The target is the sulfur relay protein DsrH from Gammaproteobacteria.

Target sequence: MTLHTLNRAPSNAALLADCLRACSSGDTLLLIEDGAYCALAGQPIAWPIGVTVCALAADVAARGLDNRLASSIEQVDDAGFVQLCCEHARVISWY

Starting nanobody, numbered sequentially along the chain: EVQLVESGGGLVRAGGSLRLSCAASLRSSSLGLRGWGWFRQDPGKEREFVAAILESGSSTSYPDSVKGRFTISKDNARNAVYLQMNNLKPEDTAVYYCAVIYYNLITGDMYSYWGQGTQVTVSS

A model of the two together, with the target as the first chain:
Amino acid sequence: MTLHTLNRAPSNAALLADCLRACSSGDTLLLIEDGAYCALAGQPIAWPIGVTVCALAADVAARGLDNRLASSIEQVDDAGFVQLCCEHARVISWY
Amino acid sequence: EVQLVESGGGLVRAGGSLRLSCAASLRSSSLGLRGWGWFRQDPGKEREFVAAILESGSSTSYPDSVKGRFTISKDNARNAVYLQMNNLKPEDTAVYYCAVIYYNLITGDMYSYWGQGTQVTVSS
């Protein structure tokens, strides 16, 4: 099981595409920094089947996105971020 | 290249207290500290999350089973993390592991390193 982090907005289509292609069923994708914009409702992003997609709550709040996320995407606080990093065998950063 | 050493485990009666310590020996200056965690594991079971502390912001996290009884803290000068465990119960008996999260300052890649574990036994 791999944890992926993505810190670029969906306007970086190549990075997003590479990240989504690398995700496997059972992986977790955590959207951090500008990656939080990928979590907005109405974004035309096909999330991989079997991948848990979350957003870092501090980054969501800093960008004013709290009420605007897709309903399928849960928020993780900073301590939960540390927990995810510790619980996954591998962490891959997309930036 | 990173070694963690836990200490402070032992046998204690229910209701007692223990303080676990974990120090990391960092041998590379290319890594930044992200945060620390404590986990515990009974034989034959998956590791259970116990506590986490993020390097920035002093944010802490605990499951309901230990909230209010356990406190995680850190000492960056000593490159160490601590777990204060109060009002211990027999169900807290486990091997306790510390973990540290570093990241590569250039690439942003993250790495977790684990200690060898320290036994905590709580007798009724």

All structures and effects on binding described here are computed predictions, not measurements.

## Trial 1

The starting nanobody has no reliable modelled pose, so S59 and T60 in its CDR2 and I101 in its CDR3 have no assignable contacts. What is the expected effect of S59Y+T60W+I101L on binding?

Result: It is expected to diminish binding. Two new aromatics and a differently branched aliphatic side chain leave the pose unsettled, so contacts offer no explanation.

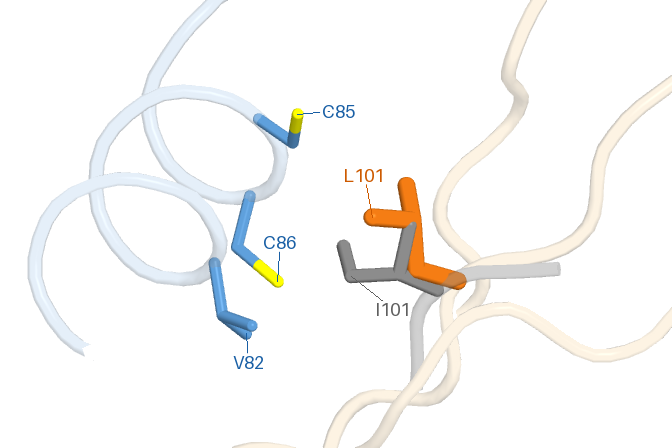
I101L is shown with target V82, C85 and C86, with the old side chain in gray, the new one in orange and target residues in blue. These views use one predicted model apiece and draw its polar contacts as dashes; the text goes by what most predictions agree on, which may be fewer bonds.

## Trial 2

The starting design remains the current lead, with no defined partners for W36 in CDR1, S61 in CDR2 or I101. Is W36Y+S61V+I101F positive, negative or null for predicted affinity?

Result: Negative, most likely. The nanobody still finds no dependable placement, and no single mutation can be blamed.

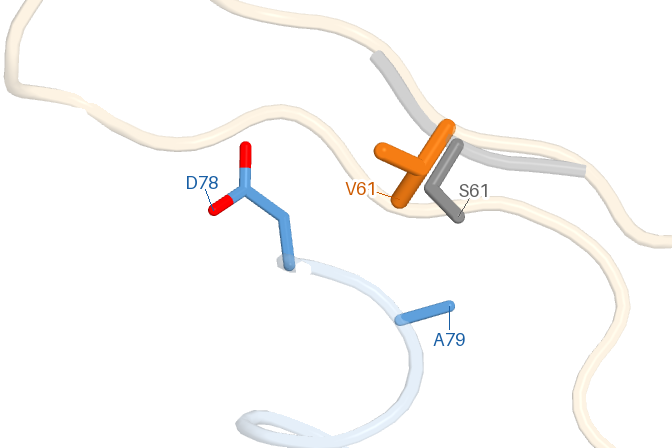
S61V is shown with target D78 and A79, with the old binder laid onto the new pose.

## Trial 3

CDR3 residues I101, G108 and M110 likewise lack defined contacts. Is I101V+G108R+M110I predicted to bind worse than the current lead?

Result: No, it is predicted to bind better, and all three mutations carry forward. A credible pose emerges: V101 rests against target C85, and I110 against target F81, C85 and V91. R108 forms a salt bridge with target E33 and a backbone hydrogen bond to target S93. Compact, branched side chains plausibly suit this nonpolar patch, though the three mutations share the credit.

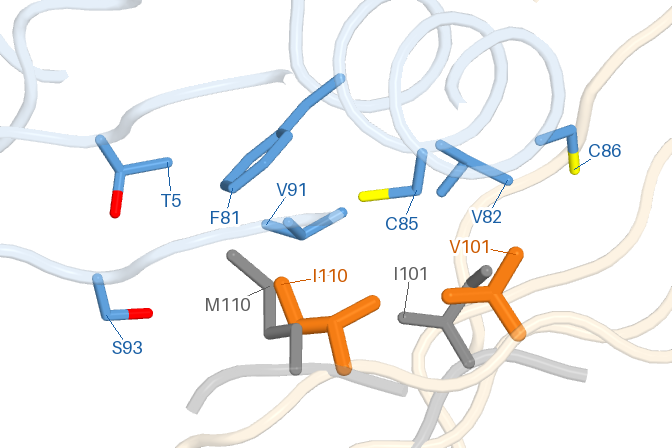
M110I and I101V are shown with target residues including F81, C85 and V91.

## Trial 4

In CDR2, A52 sits against target A79 and V82, and S61 against target A79. V101 meets target C85. Is A52E+S61R+V101L predicted to be a stronger binder than the current lead?

Result: No, it is predicted to be far weaker, and the pose becomes uncertain. Long, charged side chains probably fit poorly where small ones lay against a nonpolar helix surface, although V101L may also contribute.

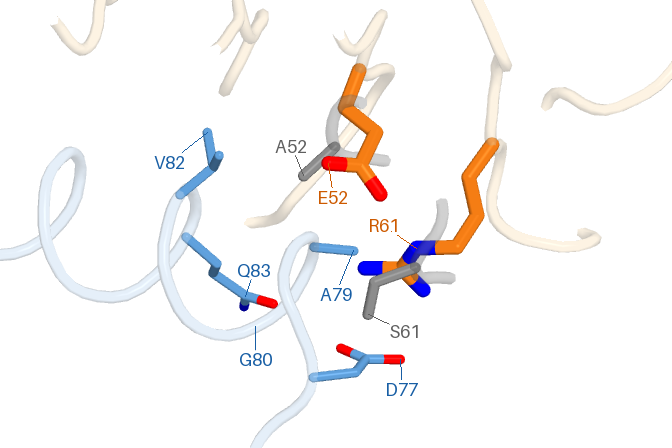
A52E and S61R are shown with target residues including A79, V82 and Q83.

## Trial 5

I53 in CDR2 only grazes target V82. True or false: I53W is predicted to outbind the current lead.

Result: False, it is predicted to underperform by a wide margin, with no trustworthy pose. Losing so faint a contact hardly explains this. The large indole ring may instead distort the nanobody's own loop.

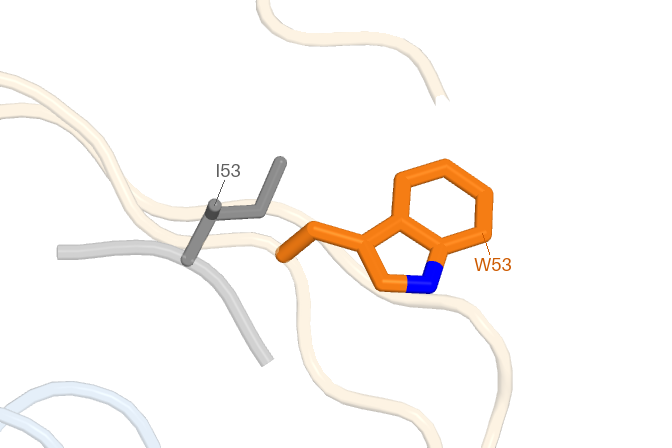
I53W is shown with no target residue close enough to be drawn.

## Trial 6

S61 lies against target A79, I110 covers target F81, C85 and V91, and S112 in CDR3 hydrogen-bonds to the backbone of target C85. How is S61Y+I110Y+S112Y expected to affect binding?

Result: It is expected to diminish binding sharply. The model can no longer place the nanobody reliably. Three tyrosines probably overfill these close contacts, but their effects cannot be separated.

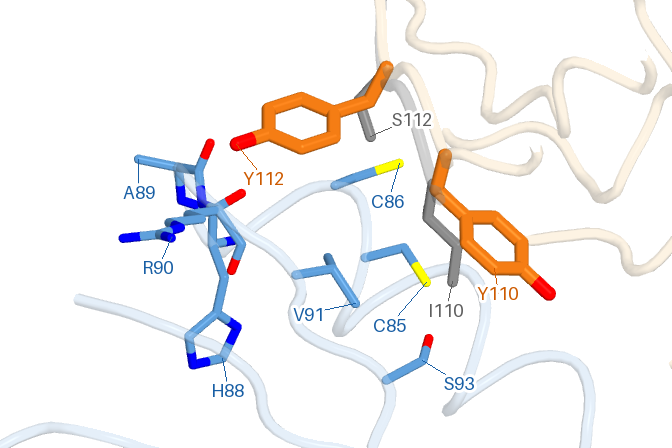
I110Y and S112Y are shown with target residues including C85, C86 and V91, with the variant laid onto the earlier design's pose.

## Trial 7

T60 in CDR2 brushes target D77 and A79. Would you rate T60D positive, negative or null for predicted affinity?

Result: Null, most likely, so T60 stays. D60 retains only a faint contact with target A79. This position appears peripheral enough to accept a negative charge despite the acidic target residue nearby.

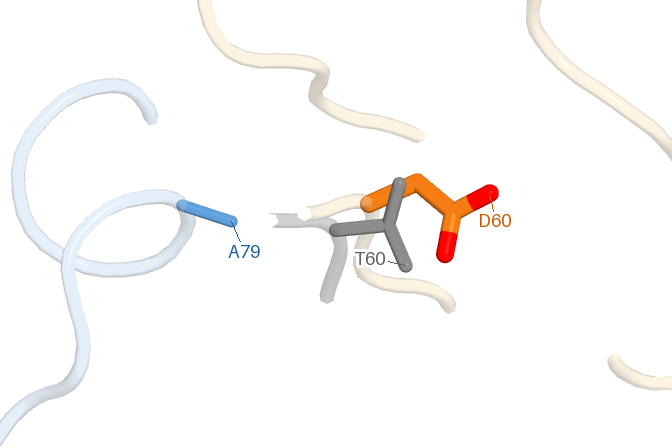
T60D is shown with target A79.

## Trial 8

I53 grazes target V82, S59 hydrogen-bonds to the backbone of target A79, and T107 in CDR3 lightly touches target Y95. Is I53T+S59R+T107R predicted to bind worse than the current lead?

Result: Yes, it is predicted to be worse, and no clear pose remains. Arginine may be too long to reproduce the short-range bond from S59, and threonine may support CDR2 less well than isoleucine. Neither idea is tested alone.

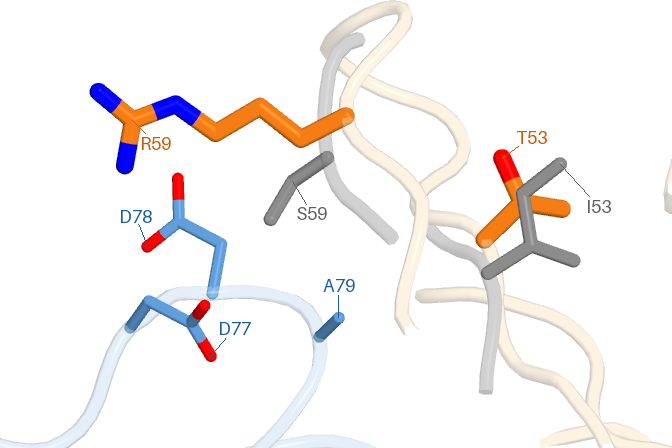
S59R and I53T are shown with target D77, D78 and A79.

## Trial 9

S112 hydrogen-bonds to the backbone of target C85. Is S112F predicted to bind more strongly than the current lead?

Result: No, it is predicted to be much weaker, with an unresolved pose. Phenylalanine has no side-chain hydrogen-bond donor, and its rigid ring probably crowds the end of the target helix. S112Y may have caused similar crowding in trial 6.

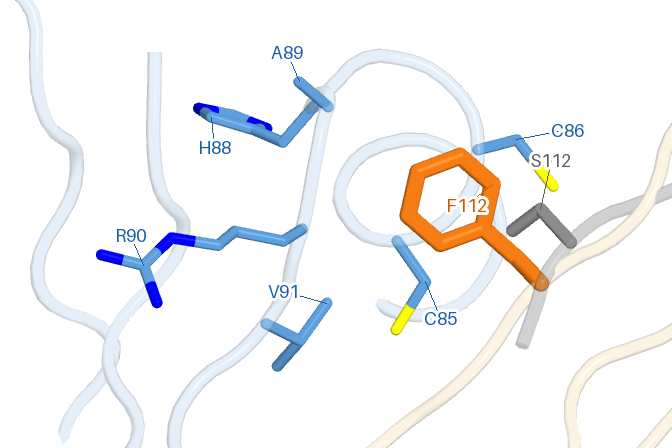
S112F is shown with target residues including C85, C86 and H88.

## Trial 10

R108 makes a salt bridge with target E33 and a backbone hydrogen bond to target S93. True or false: R108L is predicted to outbind the current lead.

Result: False, the two are predicted to tie, and R108 stays. Leucine gives up the salt bridge but keeps the backbone bond, suggesting that the charge pair adds little overall.

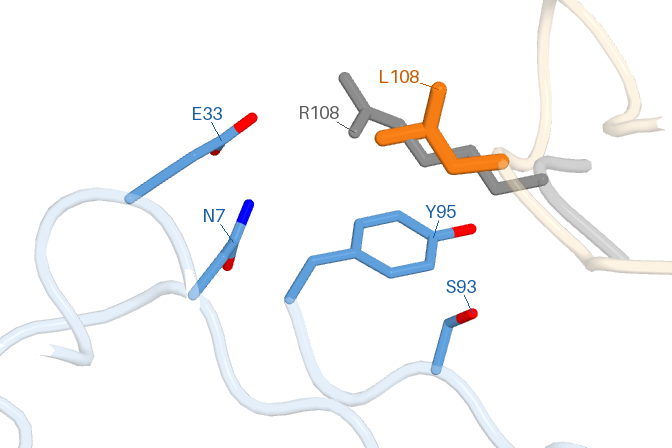
R108L is shown with target N7, E33, S93 and Y95.

## Trial 11

R34 in CDR1 makes glancing contact with target F81 and V82. What should R34I do to predicted binding?

Result: It is expected to enhance binding and joins the current lead. I34 touches the same residues just as lightly, so contacts do not explain the gain. A compact nonpolar side chain may suit this hydrophobic surface better than arginine's large guanidinium group.

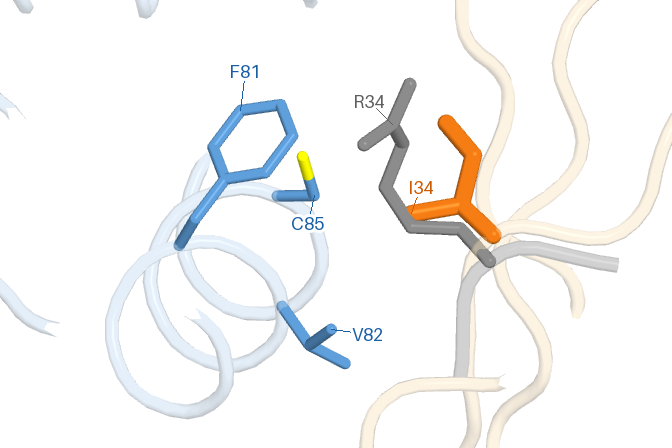
R34I is shown with target F81, V82 and C85.

## Trial 12

G57 in CDR2 has no consistent target partner, while S61 rests on target A79. Is G57T+S61G positive, negative or null for predicted affinity?

Result: Positive, most likely, and both mutations carry forward. T57 hydrogen-bonds to target D78, while G61 only skims target A79. Nanobody L54 gains packing on target V82, and S59 switches its bond from target A79 to D78. I110 and S112 lose their packing and hydrogen bond, respectively, with target C85. Hydroxyl groups pairing with the aspartate may outweigh those losses, though neither mutation is isolated.

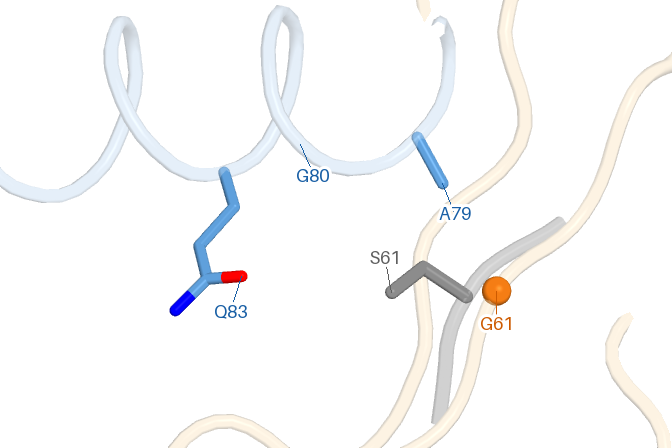
S61G is shown with target A79, G80 and Q83.

## Trial 13

G35 in CDR1 brushes target V82, S59 packs against and hydrogen-bonds to target D78, and V101 meets target C85. Is G35P+S59D+V101P predicted to bind worse than the current lead?

Result: Yes, it is predicted to be far worse, and the pose is no longer dependable. D59 would face another negative charge at target D78, while the prolines restrict the backbone and could reshape CDR1 and CDR3. Any of these could be responsible.

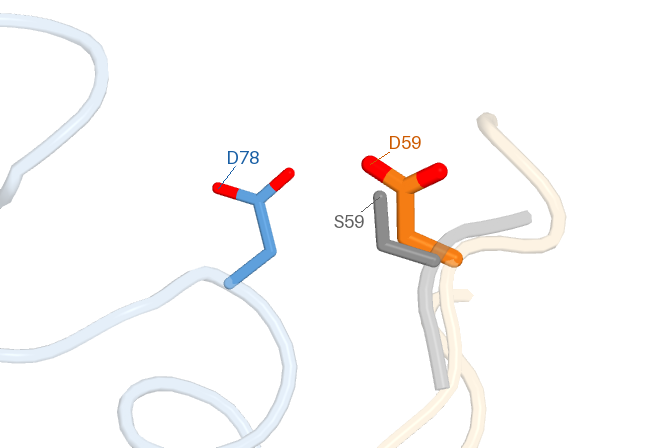
S59D is shown with target D78, with the variant laid onto the earlier design's pose.

## Trial 14

A99 in CDR3 just reaches target C86. Is A99V predicted to be a stronger binder than the current lead?

Result: No, it is predicted to be equivalent, so A99 stays. V99 packs against target C86, and nanobody I110 and S112 recover their contacts with target C85. There seems to be room for valine, but the added contacts bring no clear benefit.

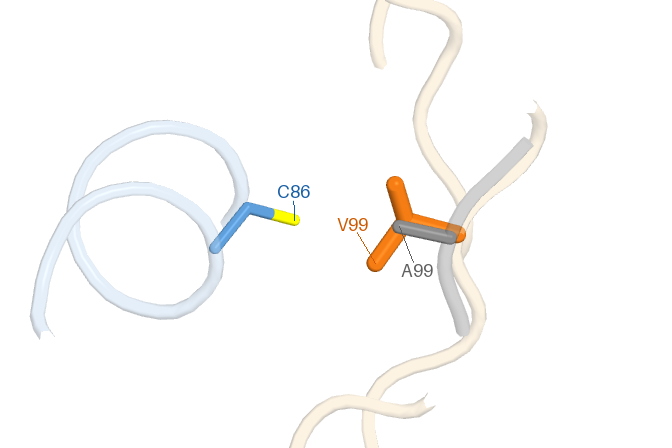
A99V is shown with target C86.

## Trial 15

I34 grazes target F81 and V82, L54 in CDR2 lies against target D78, F81 and V82, and G61 skims target A79. True or false: I34L+L54A+G61S is predicted to outbind the current lead.

Result: True, it is predicted to outperform it, and all three mutations are kept. L34 packs against target F81, A54 retains only target D78, and the restored S61 sits on target A79. S59 returns from target D78 to the backbone of A79. T107 gains a backbone hydrogen bond to target Y95, and R108 regains its salt bridge with target E33. Trimming position 54 may let the loops settle better, but the gain belongs to the combination.

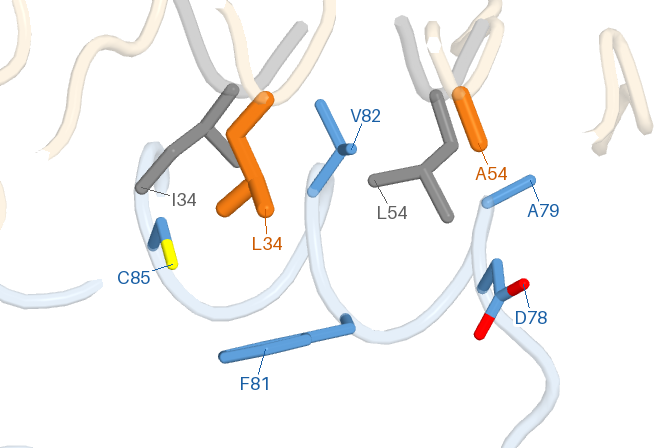
L54A and I34L are shown with target residues including D78, F81 and V82.

## Trial 16

A54 rests on target D78, and I106 in CDR3 lightly touches target Y95. R108 pairs with target E33, bonds through its backbone to target S93 and packs against target Y95. What effect is A54Y+I106R+R108G expected to have on binding?

Result: It is expected to diminish binding greatly. Y54 touches target D78 and V82, but nanobody T57 and S59 lose their hydrogen bonds to target D78 and A79. R106 finds no stable partner, and G108 merely brushes target S93. Tyrosine may displace CDR2 while glycine loosens CDR3. Given the tie for R108L, the lost salt bridge alone is an unlikely cause.

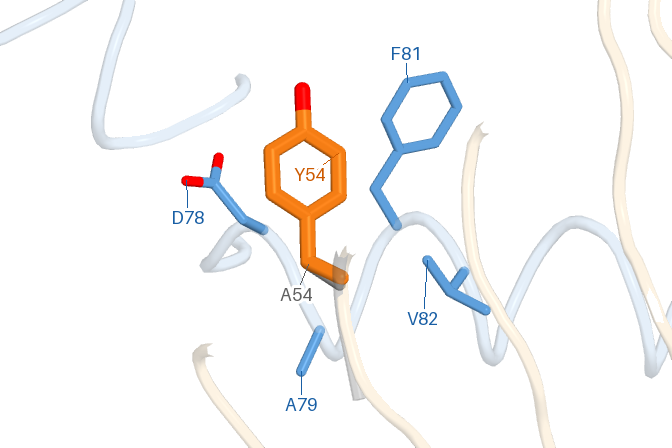
A54Y is shown with target D78, A79, F81 and V82.

## Trial 17

L34 packs against target F81 and V101 against target C85, while S112 hydrogen-bonds to that cysteine's backbone. Is L34K+V101I+S112K positive, negative or null for predicted affinity?

Result: Null, most likely, so the current lead stands. K34 still meets target F81, and I101 reaches target C85 and C86. K112 bonds to the backbone of target C85 and H88 and packs against target C86, probably because lysine, unlike phenylalanine, can bend and donate hydrogen bonds.

Elsewhere, S61 gains a hydrogen bond to target Q83, but T57 loses its bond to target D78. T107 trades its backbone bond to target Y95 for packing, and R108 stops packing there. These gains and losses may cancel.

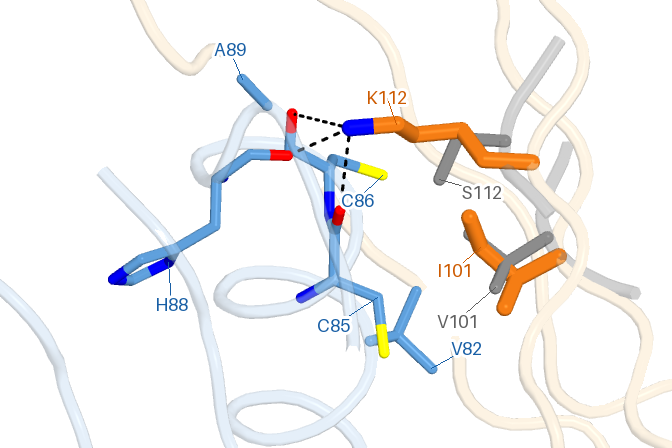
S112K and V101I are shown with target residues including C85, C86 and H88.

## What the target wants

The best design comes from trial 15 and carries R34L+L54A+G57T+I101V+G108R+M110I relative to the start. It has a confidently modelled interface and is predicted to bind far better than the starting nanobody.

Final sequence: EVQLVESGGGLVRAGGSLRLSCAASLRSSSLGLLGWGWFRQDPGKEREFVAAIAESTSSTSYPDSVKGRFTISKDNARNAVYLQMNNLKPEDTAVYYCAVVYYNLITRDIYSYWGQGTQVTVSS

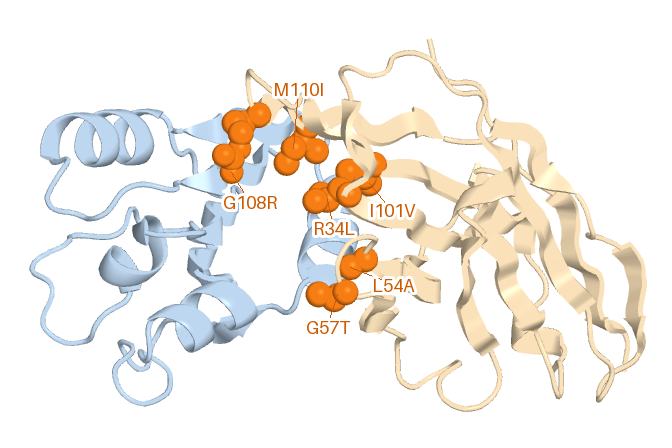
The final complex is shown with the target in pale blue, the nanobody in pale orange and side chains that differ from the start as orange spheres.

The predictions favor moderately sized nonpolar side chains over target F81, C85 and V91, supplied by nanobody L34, V101 and I110. Lysine at 34 and isoleucine at 101 are tolerated in one combination. Framework aromatics extend the interface, with F39 on target C86 and E87, F49 on target Q83 and W114 on target C86.

Along target D78, A79 and V82, the predictions favor a CDR2 with small side chains: A52, A54 and S61 for close packing, and T57 and S59 for hydrogen bonds. In CDR3, T107 and R108 make backbone bonds to target Y95 and S93, and the charge at 108 appears optional. Position 112 suits a small or flexible hydrogen-bond donor, such as serine or lysine, facing the backbone of target C85.

The clearest things to avoid are tryptophan at nanobody position 53 and phenylalanine at 112, each predicted to be very damaging alone. Evidence from combinations also cautions against bulky or charged residues at 52, 59 and 61, tyrosine at 54 or 110, proline at 35 or 101, and glycine at 108.